The binder in this run, a nanobody, covered a surface made mostly of beta strands, together with a loop and a little of a helix, where hydrophobic side chains lay among charged ones. That surface belonged to a lipoate–protein ligase from Chloroflexota, possibly just one domain of it. The structures and binding effects described here may be plausible, but all were computed and none measured.

Target sequence: MKTATLTRKIPGGKLVRLDLTYSDHIESAKITGDFFLHPEDTLEALVAVIQGTALPINPTALTAKLEQVLADNNAQLIGASPADLVAILQEALT

Starting nanobody: QVQLVESGGGLVQPGGSLRLSCAASGIDFRRSTMGWYRQAPGKQRELVARSMDDGRNYYADSVKGRFTISRDNDKSTVYLQMNSLKPEDTAVYYCNIRRFYYDTGELYDSWGQGTQVTVSS

Backbone model:
């Protein structure tokens, strides 16, 4: 069981922090930051997609899944994008 | 210590207007994200509008085109201009600031005490 913590400033955006535990898959994930997300409970849905993802991640597929979560929840994410989150996630897992 | 003081609430007839103010102290206002929430009796508190420190704004669908959030950084004050008010806008309106601490990953909300808006004939 490995852990990772990573904070990145999105260019033109906000700070995002990831806290992960992982093995051959992502065991737990926490996403925090000063980005805007509404409805706020959409965050739990984003984390639910990330948790249980097998490693190595497929960044295109995971980004599409997170985009679908935003659409399904009629959510707005400002200051970060699903692609930004996946890029930070890949960096944390390397 | 963060302090948020709302004002400008009151009783107004449908179609009327009110302007809410929230004066902030104890915080770096220019770098803060400020928001307005409301809570009607028996309902959950809901986000109405948010002013990001980079000039981006958010509005709930129910208030788009009628409400405008703005800020005056020199006065450390955020405003909510409410036009074309409807009875369903009746609620206690709360000013909010959210702080993120990147070294711990913690988010903290600070709230004002609220100001009552009543839209009734």
């Amino acid at each position: 069981m490995k852990t990772a913590t990573l904070t990145r400033k999105i260019p033109g955006g906000k700070l995002v922090r990831l806290d992960l535990t992982y093995s051959d898959h992502i065991e737990s994930a926490k996403i925090t930051g000063d980005f805007f997300l509404h409805p706020e409970d959409t965050l739990e849905a984003l984390v639910a997609v990330i948790q249980g993802t097998a490693l190595p991640i497929n960044p295109t597929a995971l980004t599409a899944k997170l985009e679908q979560v935003l659409a399904d929840n009629n959510a707005q994410l400002i200051g970060a994008s699903p692609a930004d989150l996946v890029a930070i996630l890949q960096e944390a897992l390397t | 210590q963060v302090q948020l003081v709302e004002s400008g609430g009151g009783l107004v007839q449908p179609g009327g207007s009110l302007r809410l103010s929230c004066a902030a102290s104890g915080i770096d206002f220019r770098r803060s994200t400020m928001g307005w929430y409301r809570q009607a009796p028996g309902k959950q508190r809901e986000l109405v509008a948010r002013s990001m420190d980079d000039g981006r704004n958010y509005y709930a669908d129910s208030v788009k085109g009628r409400f405008t959030i703005s800020r005056d950084n020199d006065k450390s004050t955020v405003y909510l201009q409410m036009n074309s008010l409807k009875p369903e806008d009746t609620a206690v309106y709360y000013c909010n600031i959210r702080r993120f601490y990147y070294d711990t990953g913690e988010l903290y909300d600070s709230w004002g005490q609220g100001t009552q808006v009543t839209v009734s004939s």

Residues are numbered sequentially along each chain, without an antibody numbering scheme. Every edit was made in the nanobody, and each trial was compared with the parent sequence, meaning the best design up to that point.

## Trial 1: positions 53 and 54

Changing D to S at position 53 and D to Y at position 54, both in CDR2, was predicted to diminish binding. D53 had formed a salt bridge with the target's K14, which D54 only grazed. The variant could not be placed reliably on the target. Removing the negative charge beside that lysine was a plausible cause, though neither edit could be blamed individually.

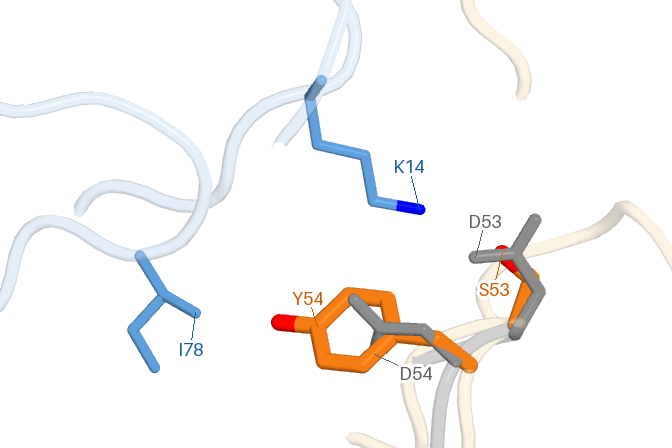
The D to S edit at 53 and D to Y edit at 54, overlaid on the parent's pose near target K14 and I78, with old side chains gray, new ones orange and target residues blue. The close-ups each come from a single predicted structure, whose polar contacts are dashed; the description keeps to bonds found in a majority of the models.

## Trial 2: position 100

An edit of F to Q at position 100, in CDR3, was expected to reduce affinity. The phenylalanine had rested on the target's T32, G33 and D34, and with glutamine no dependable binding position emerged. Glycine leaves the backbone exposed, so this stretch probably suited a flat ring better than a flexible polar chain.

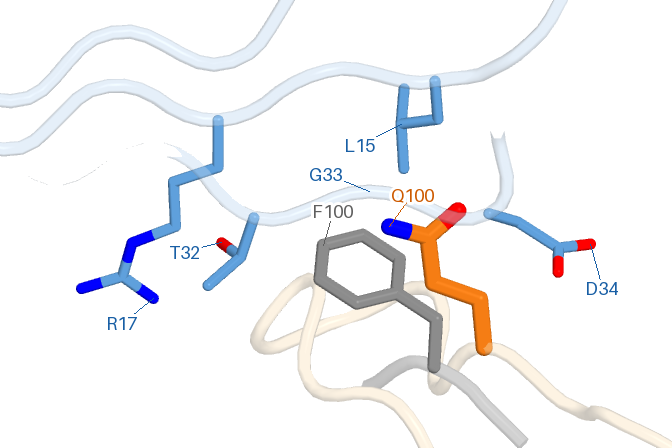
F to Q at position 100, with target L15, R17, T32, G33 and D34.

## Trial 3: positions 56 and 100

Pairing R to S at position 56 with F to L at position 100 was predicted to diminish binding. R56, in CDR2, had leaned on the target's I78, while F100 covered T32 through D34. The variant's placement was uncertain. Leucine kept the hydrophobic character but not the ring, which may have mattered, as may the shorter side chain at 56.

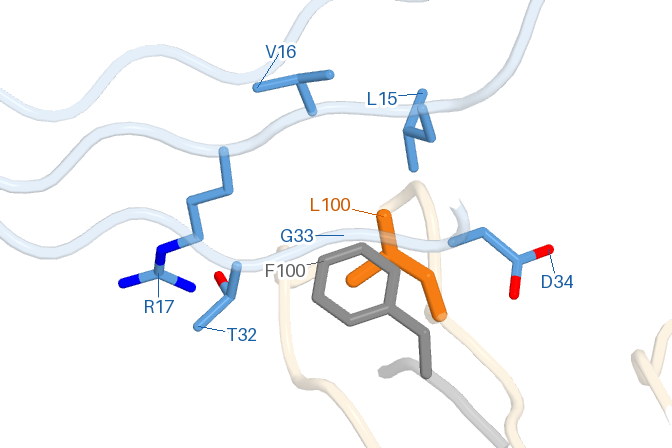
F to L at position 100, with target L15, V16, R17, T32, G33 and D34.

## Trial 4: positions 58 and 104

Affinity was expected to fall with Y to N at position 58 and T to A at position 104. Y58, in CDR2, had lain against the target's F36, H38 and Q76 and hydrogen-bonded to H38, whereas T104, in CDR3, only brushed R17. No trustworthy model of the complex resulted. Asparagine perhaps lacked the tyrosine's reach, but the two edits were not separated.

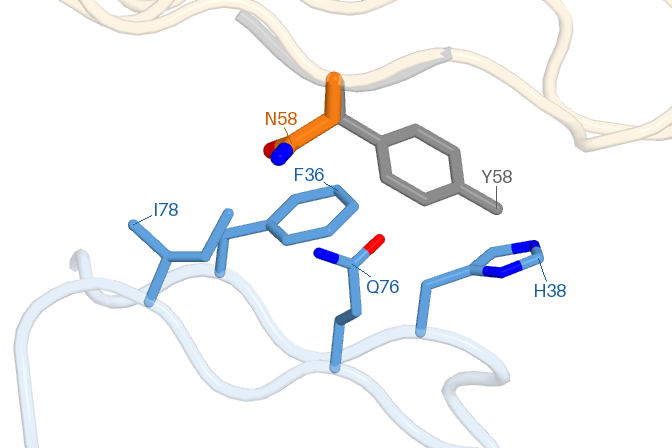
Y to N at position 58, overlaid on the parent's pose beside target F36, H38, Q76 and I78.

## Trial 5: positions 50 and 100

Together, R to V at position 50 and F to Y at position 100 were predicted to boost binding. In CDR2, valine kept the arginine's contact with the target's F36, offering that ring a compact, uncharged partner. Y100 still covered T32, G33 and D34 and added a hydrogen bond to T32. Either edit could have helped.

Elsewhere, the nanobody's framework residue Y37 met the target's H38, and D54 formed a salt bridge with K14. The nanobody's Y58 shifted from F36 and H38 to I78, which R56 no longer leaned on. Both edits entered the parent sequence.

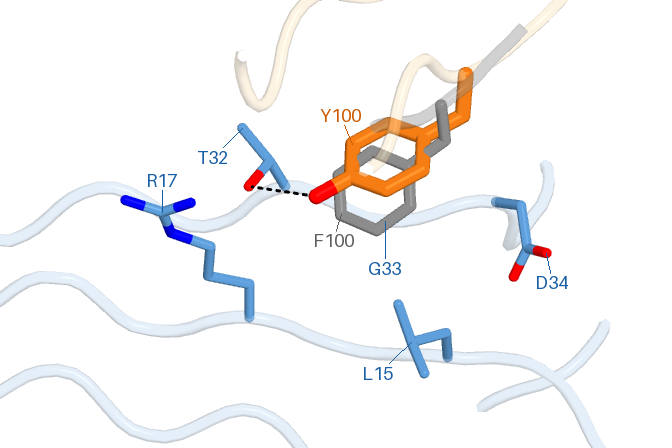
F to Y at position 100, with target L15, R17, T32, G33 and D34.

## Trial 6: position 56

Swapping R to Y at position 56 left predicted binding about the same. The arginine had been hydrogen-bonding to the backbone of the target's G12, and the tyrosine settled against I78 instead. A polar contact was apparently traded for a hydrophobic one of similar worth, and the edit was not kept.

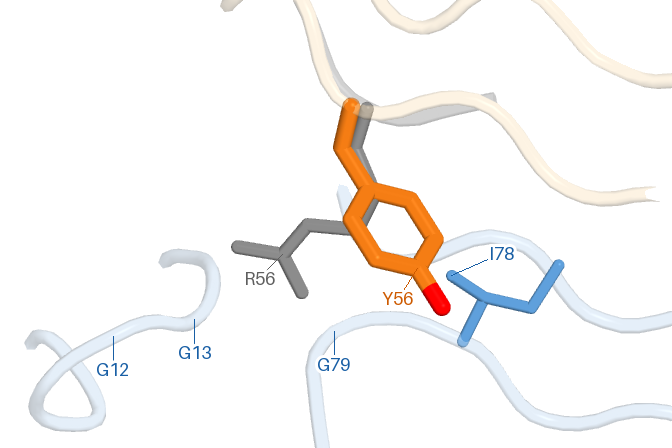
R to Y at position 56, with target G12, G13, I78 and G79.

## Trial 7: positions 56 and 105

The combination of R to V at position 56 and G to D at position 105 was expected to enhance affinity. V56 gave up the hydrogen bond to the target's G12 and made only glancing contact with I78. In CDR3, where glycine had hardly reached the target's T32, D105 nestled against R17 and T32, hydrogen-bonded to T32 and formed salt bridges with R17 and K30.

Those attractions plausibly outweighed the nearby negative charge of the target's D19 and a lost contact between the nanobody's Y102 and L15, although the aspartate was never tested alone. Both edits were carried forward.

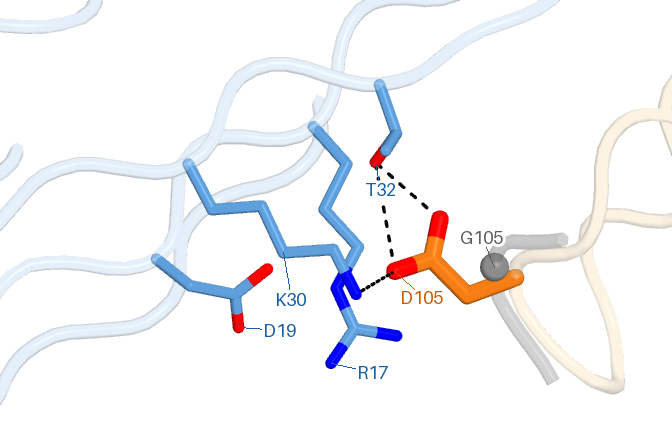
G to D at position 105, with target R17, D19, K30 and T32.

## Trial 8: positions 58 and 105

Y to L at position 58, along with D to E at position 105, was predicted to diminish binding sharply. Leucine kept touching the target's Q76 and I78 and reached F36, but lost the tyrosine's hydrogen bond to Q76. Glutamate retained the R17 salt bridge and remained near D19, while losing K30 and T32. The nanobody's R98 also slipped off F36. The longer acid may have fitted poorly despite its identical charge, though the leucine could share the blame.

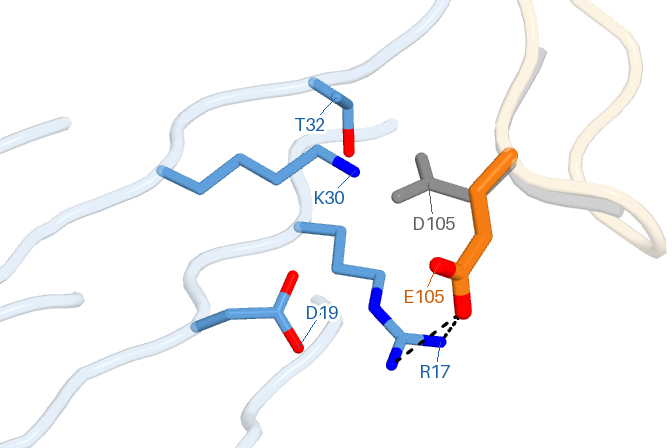
D to E at position 105, with target R17, D19, K30 and T32.

## Trial 9: positions 50 and 98

A large reduction in affinity was expected from V to Y at position 50 and R to I at position 98. V50 had touched the target's F36. R98, in CDR3, had contacted F36, hydrogen-bonded to the L37 backbone and formed a salt bridge with E40. The variant found no convincing position. Isoleucine could supply neither polar interaction, and tyrosine may have crowded F36.

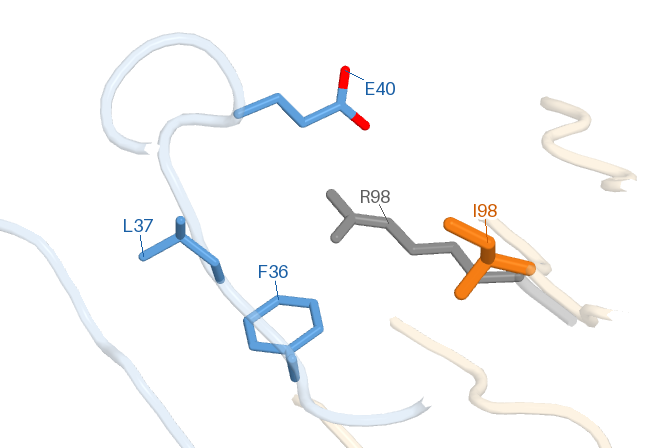
R to I at position 98, overlaid on the parent's pose beside target F36, L37 and E40.

## Trial 10: position 109

On its own, D to K at position 109 was predicted to boost binding. This CDR3 aspartate had sat near the target's E40, negative facing negative. Lysine lay against E40 and formed a salt bridge with it, so the gain likely came from turning repulsion into attraction. The nanobody's Y100 also picked up contact with L15. K109 joined the parent sequence.

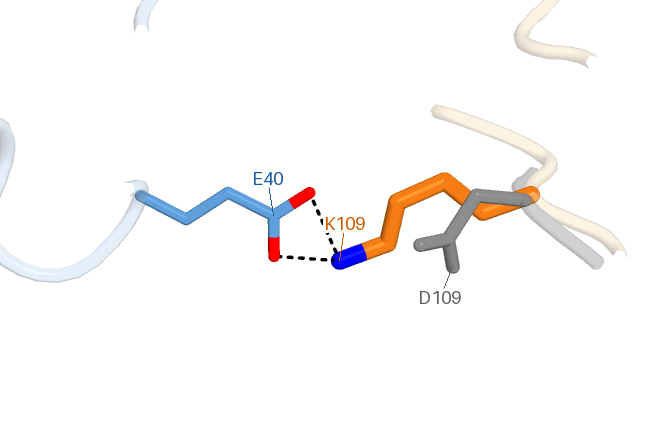
D to K at position 109, with target E40.

## Trial 11: positions 52 and 53

With M to Y at position 52 and D to N at position 53, affinity was expected to drop steeply. M52, in CDR2, had fitted against the target's K14, F36 and I78, while D53 paired with K14. The resulting complex was too uncertain to read. Asparagine kept the aspartate's shape without its charge, and a rigid ring may have fitted less well than flexible methionine.

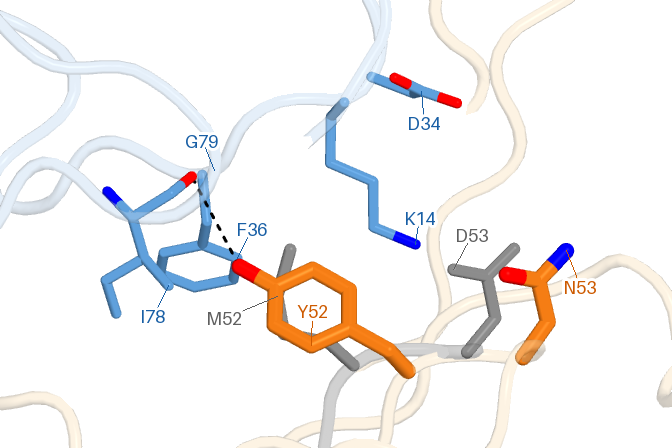
M to Y at position 52 and D to N at position 53, with target K14, D34, F36, I78 and G79.

## Trial 12: positions 58 and 102

Y to R at position 58 and Y to H at position 102 made little difference to expected affinity. Arginine kept contact with the target's I78 but not Q76. In CDR3, histidine rested on L15 as the tyrosine had by then, although the nanobody's Y100 lost touch with it. Neither tyrosine seemed indispensable, at least in this pairing. The parent sequence was unchanged.

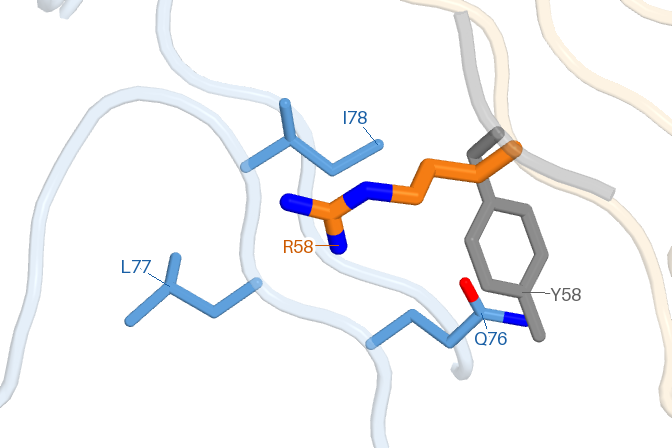
Y to R at position 58, with target Q76, L77 and I78.

## Trial 13: position 54

The single edit D to Q at position 54 was predicted to diminish binding greatly. In the parent sequence, D54 only skimmed the target's G13 and K14, and glutamine made no lasting contact. So small a change in contacts did not explain the loss. The aspartate may have attracted K14 at a distance or helped shape CDR2.

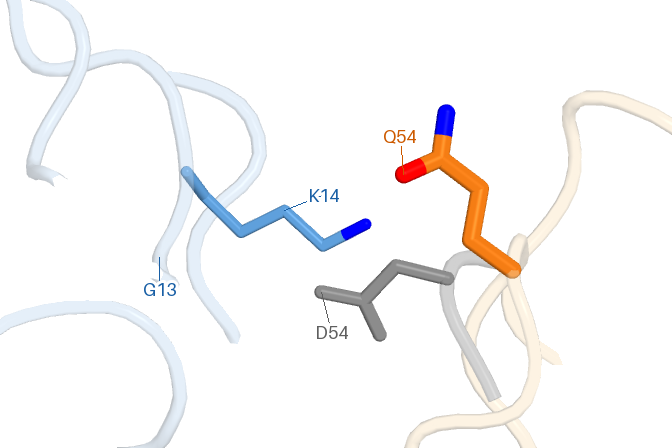
D to Q at position 54, with target G13 and K14.

## Trial 14: position 100

Changing Y to R at position 100 was expected to reduce affinity substantially. Arginine stayed on the target's G33 and D34 and hydrogen-bonded to the G33 backbone, but abandoned L15 and T32. The nanobody's D105 lost its salt bridge with R17, and some new contacts, including the nanobody's T33 with F36, evidently did not compensate. As with glutamine and leucine, the missing aromatic ring was a likely cause.

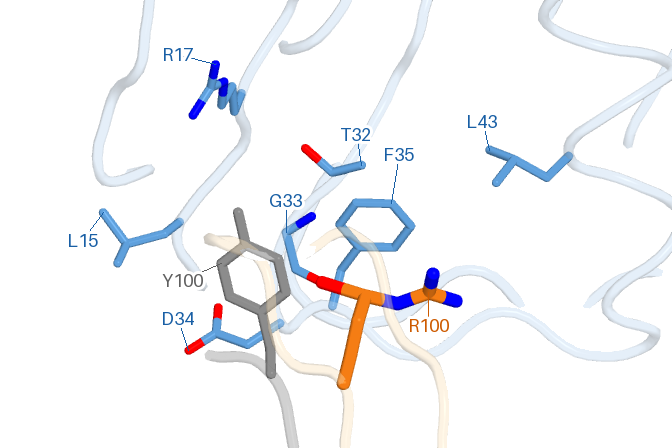
Y to R at position 100, with target L15, R17, T32, G33, D34, F35 and L43.

## Trial 15: positions 53 and 58

Binding was predicted to diminish markedly with D to Y at position 53 and Y to F at position 58. Y53 exchanged the salt bridge to the target's K14 for contact and a hydrogen bond with D34, while F58 preserved the contacts with Q76 and I78. Elsewhere, the nanobody's M52 left I78, Y100 left L15 and D105 lay less closely against R17, despite gains at its T33 and L47. The lost charge pair seemed the likelier cause, though it was not isolated.

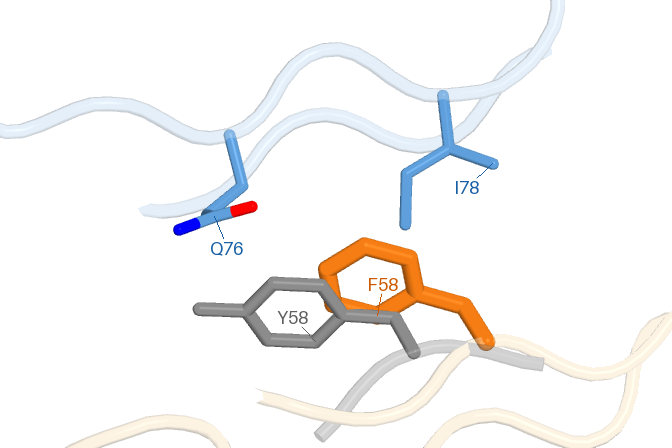
Y to F at position 58, with target Q76 and I78.

## Trial 16: positions 53 and 58

D to S at position 53, combined with Y to T at position 58, was expected to reduce affinity severely. Serine could not replace the salt bridge to the target's K14, and threonine was probably short for the tyrosine's place against Q76 and I78. The variant had no reliable placement, and the parent sequence stood.

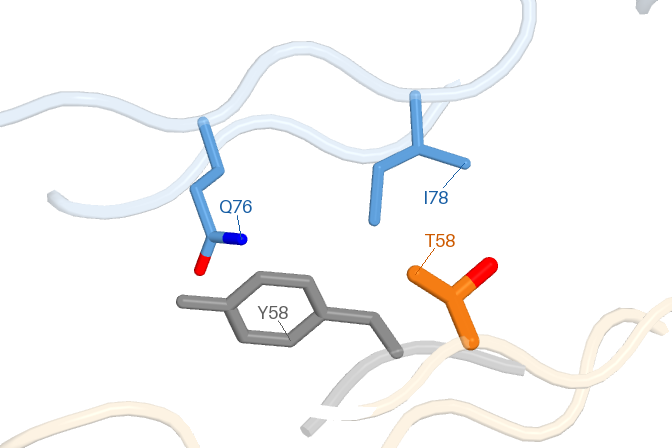
Y to T at position 58, with target Q76 and I78.

## The overall best design

The best design came from trial 10. It had a confidently modelled interface and was predicted to bind far better than the start. It carried R to V at positions 50 and 56, F to Y at 100, G to D at 105 and D to K at 109.

Final nanobody: QVQLVESGGGLVQPGGSLRLSCAASGIDFRRSTMGWYRQAPGKQRELVAVSMDDGVNYYADSVKGRFTISRDNDKSTVYLQMNSLKPEDTAVYYCNIRRYYYDTDELYKSWGQGTQVTVSS

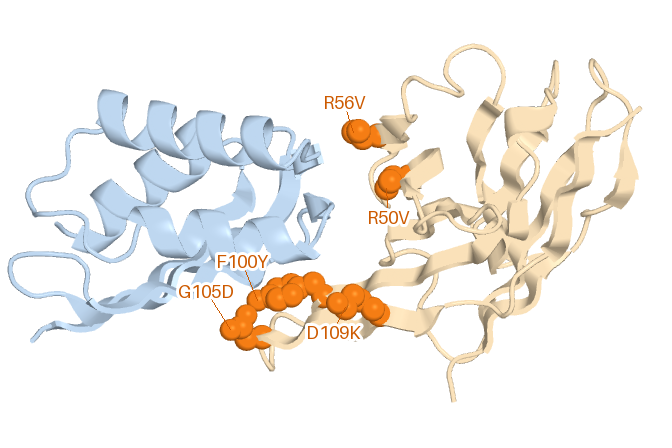
The whole final complex, with the target pale blue, the nanobody pale orange and side chains that differ from the start shown as orange spheres.

## What the target wants

The predictions favored a hydrophobic center with matched charges around it. The nanobody's L47, V50 and M52 covered the target's F36, with Y37 and L47 against H38. Position 100 did best with an aromatic ring across the target's L15 and T32 through D34.

Among the charges, the predictions favored aspartates at nanobody positions 53 and 54 near the target's K14, another at 105 between R17 and K30, and positive side chains at 98 and 109 facing E40. Only the preferences at 54, 100 and 109 were shown by single edits. Positions 56 and 102 appeared more tolerant, and 58 accepted arginine in place of tyrosine in one pairing.

The predictions argued against an acid facing the target's E40, neutral residues at nanobody positions 53 or 54, and loss of the ring at 100. On the weaker evidence of paired edits, they also discouraged tyrosine at 50 or 52, a hydrophobic residue at 98, small side chains at 58 and a longer acid at 105.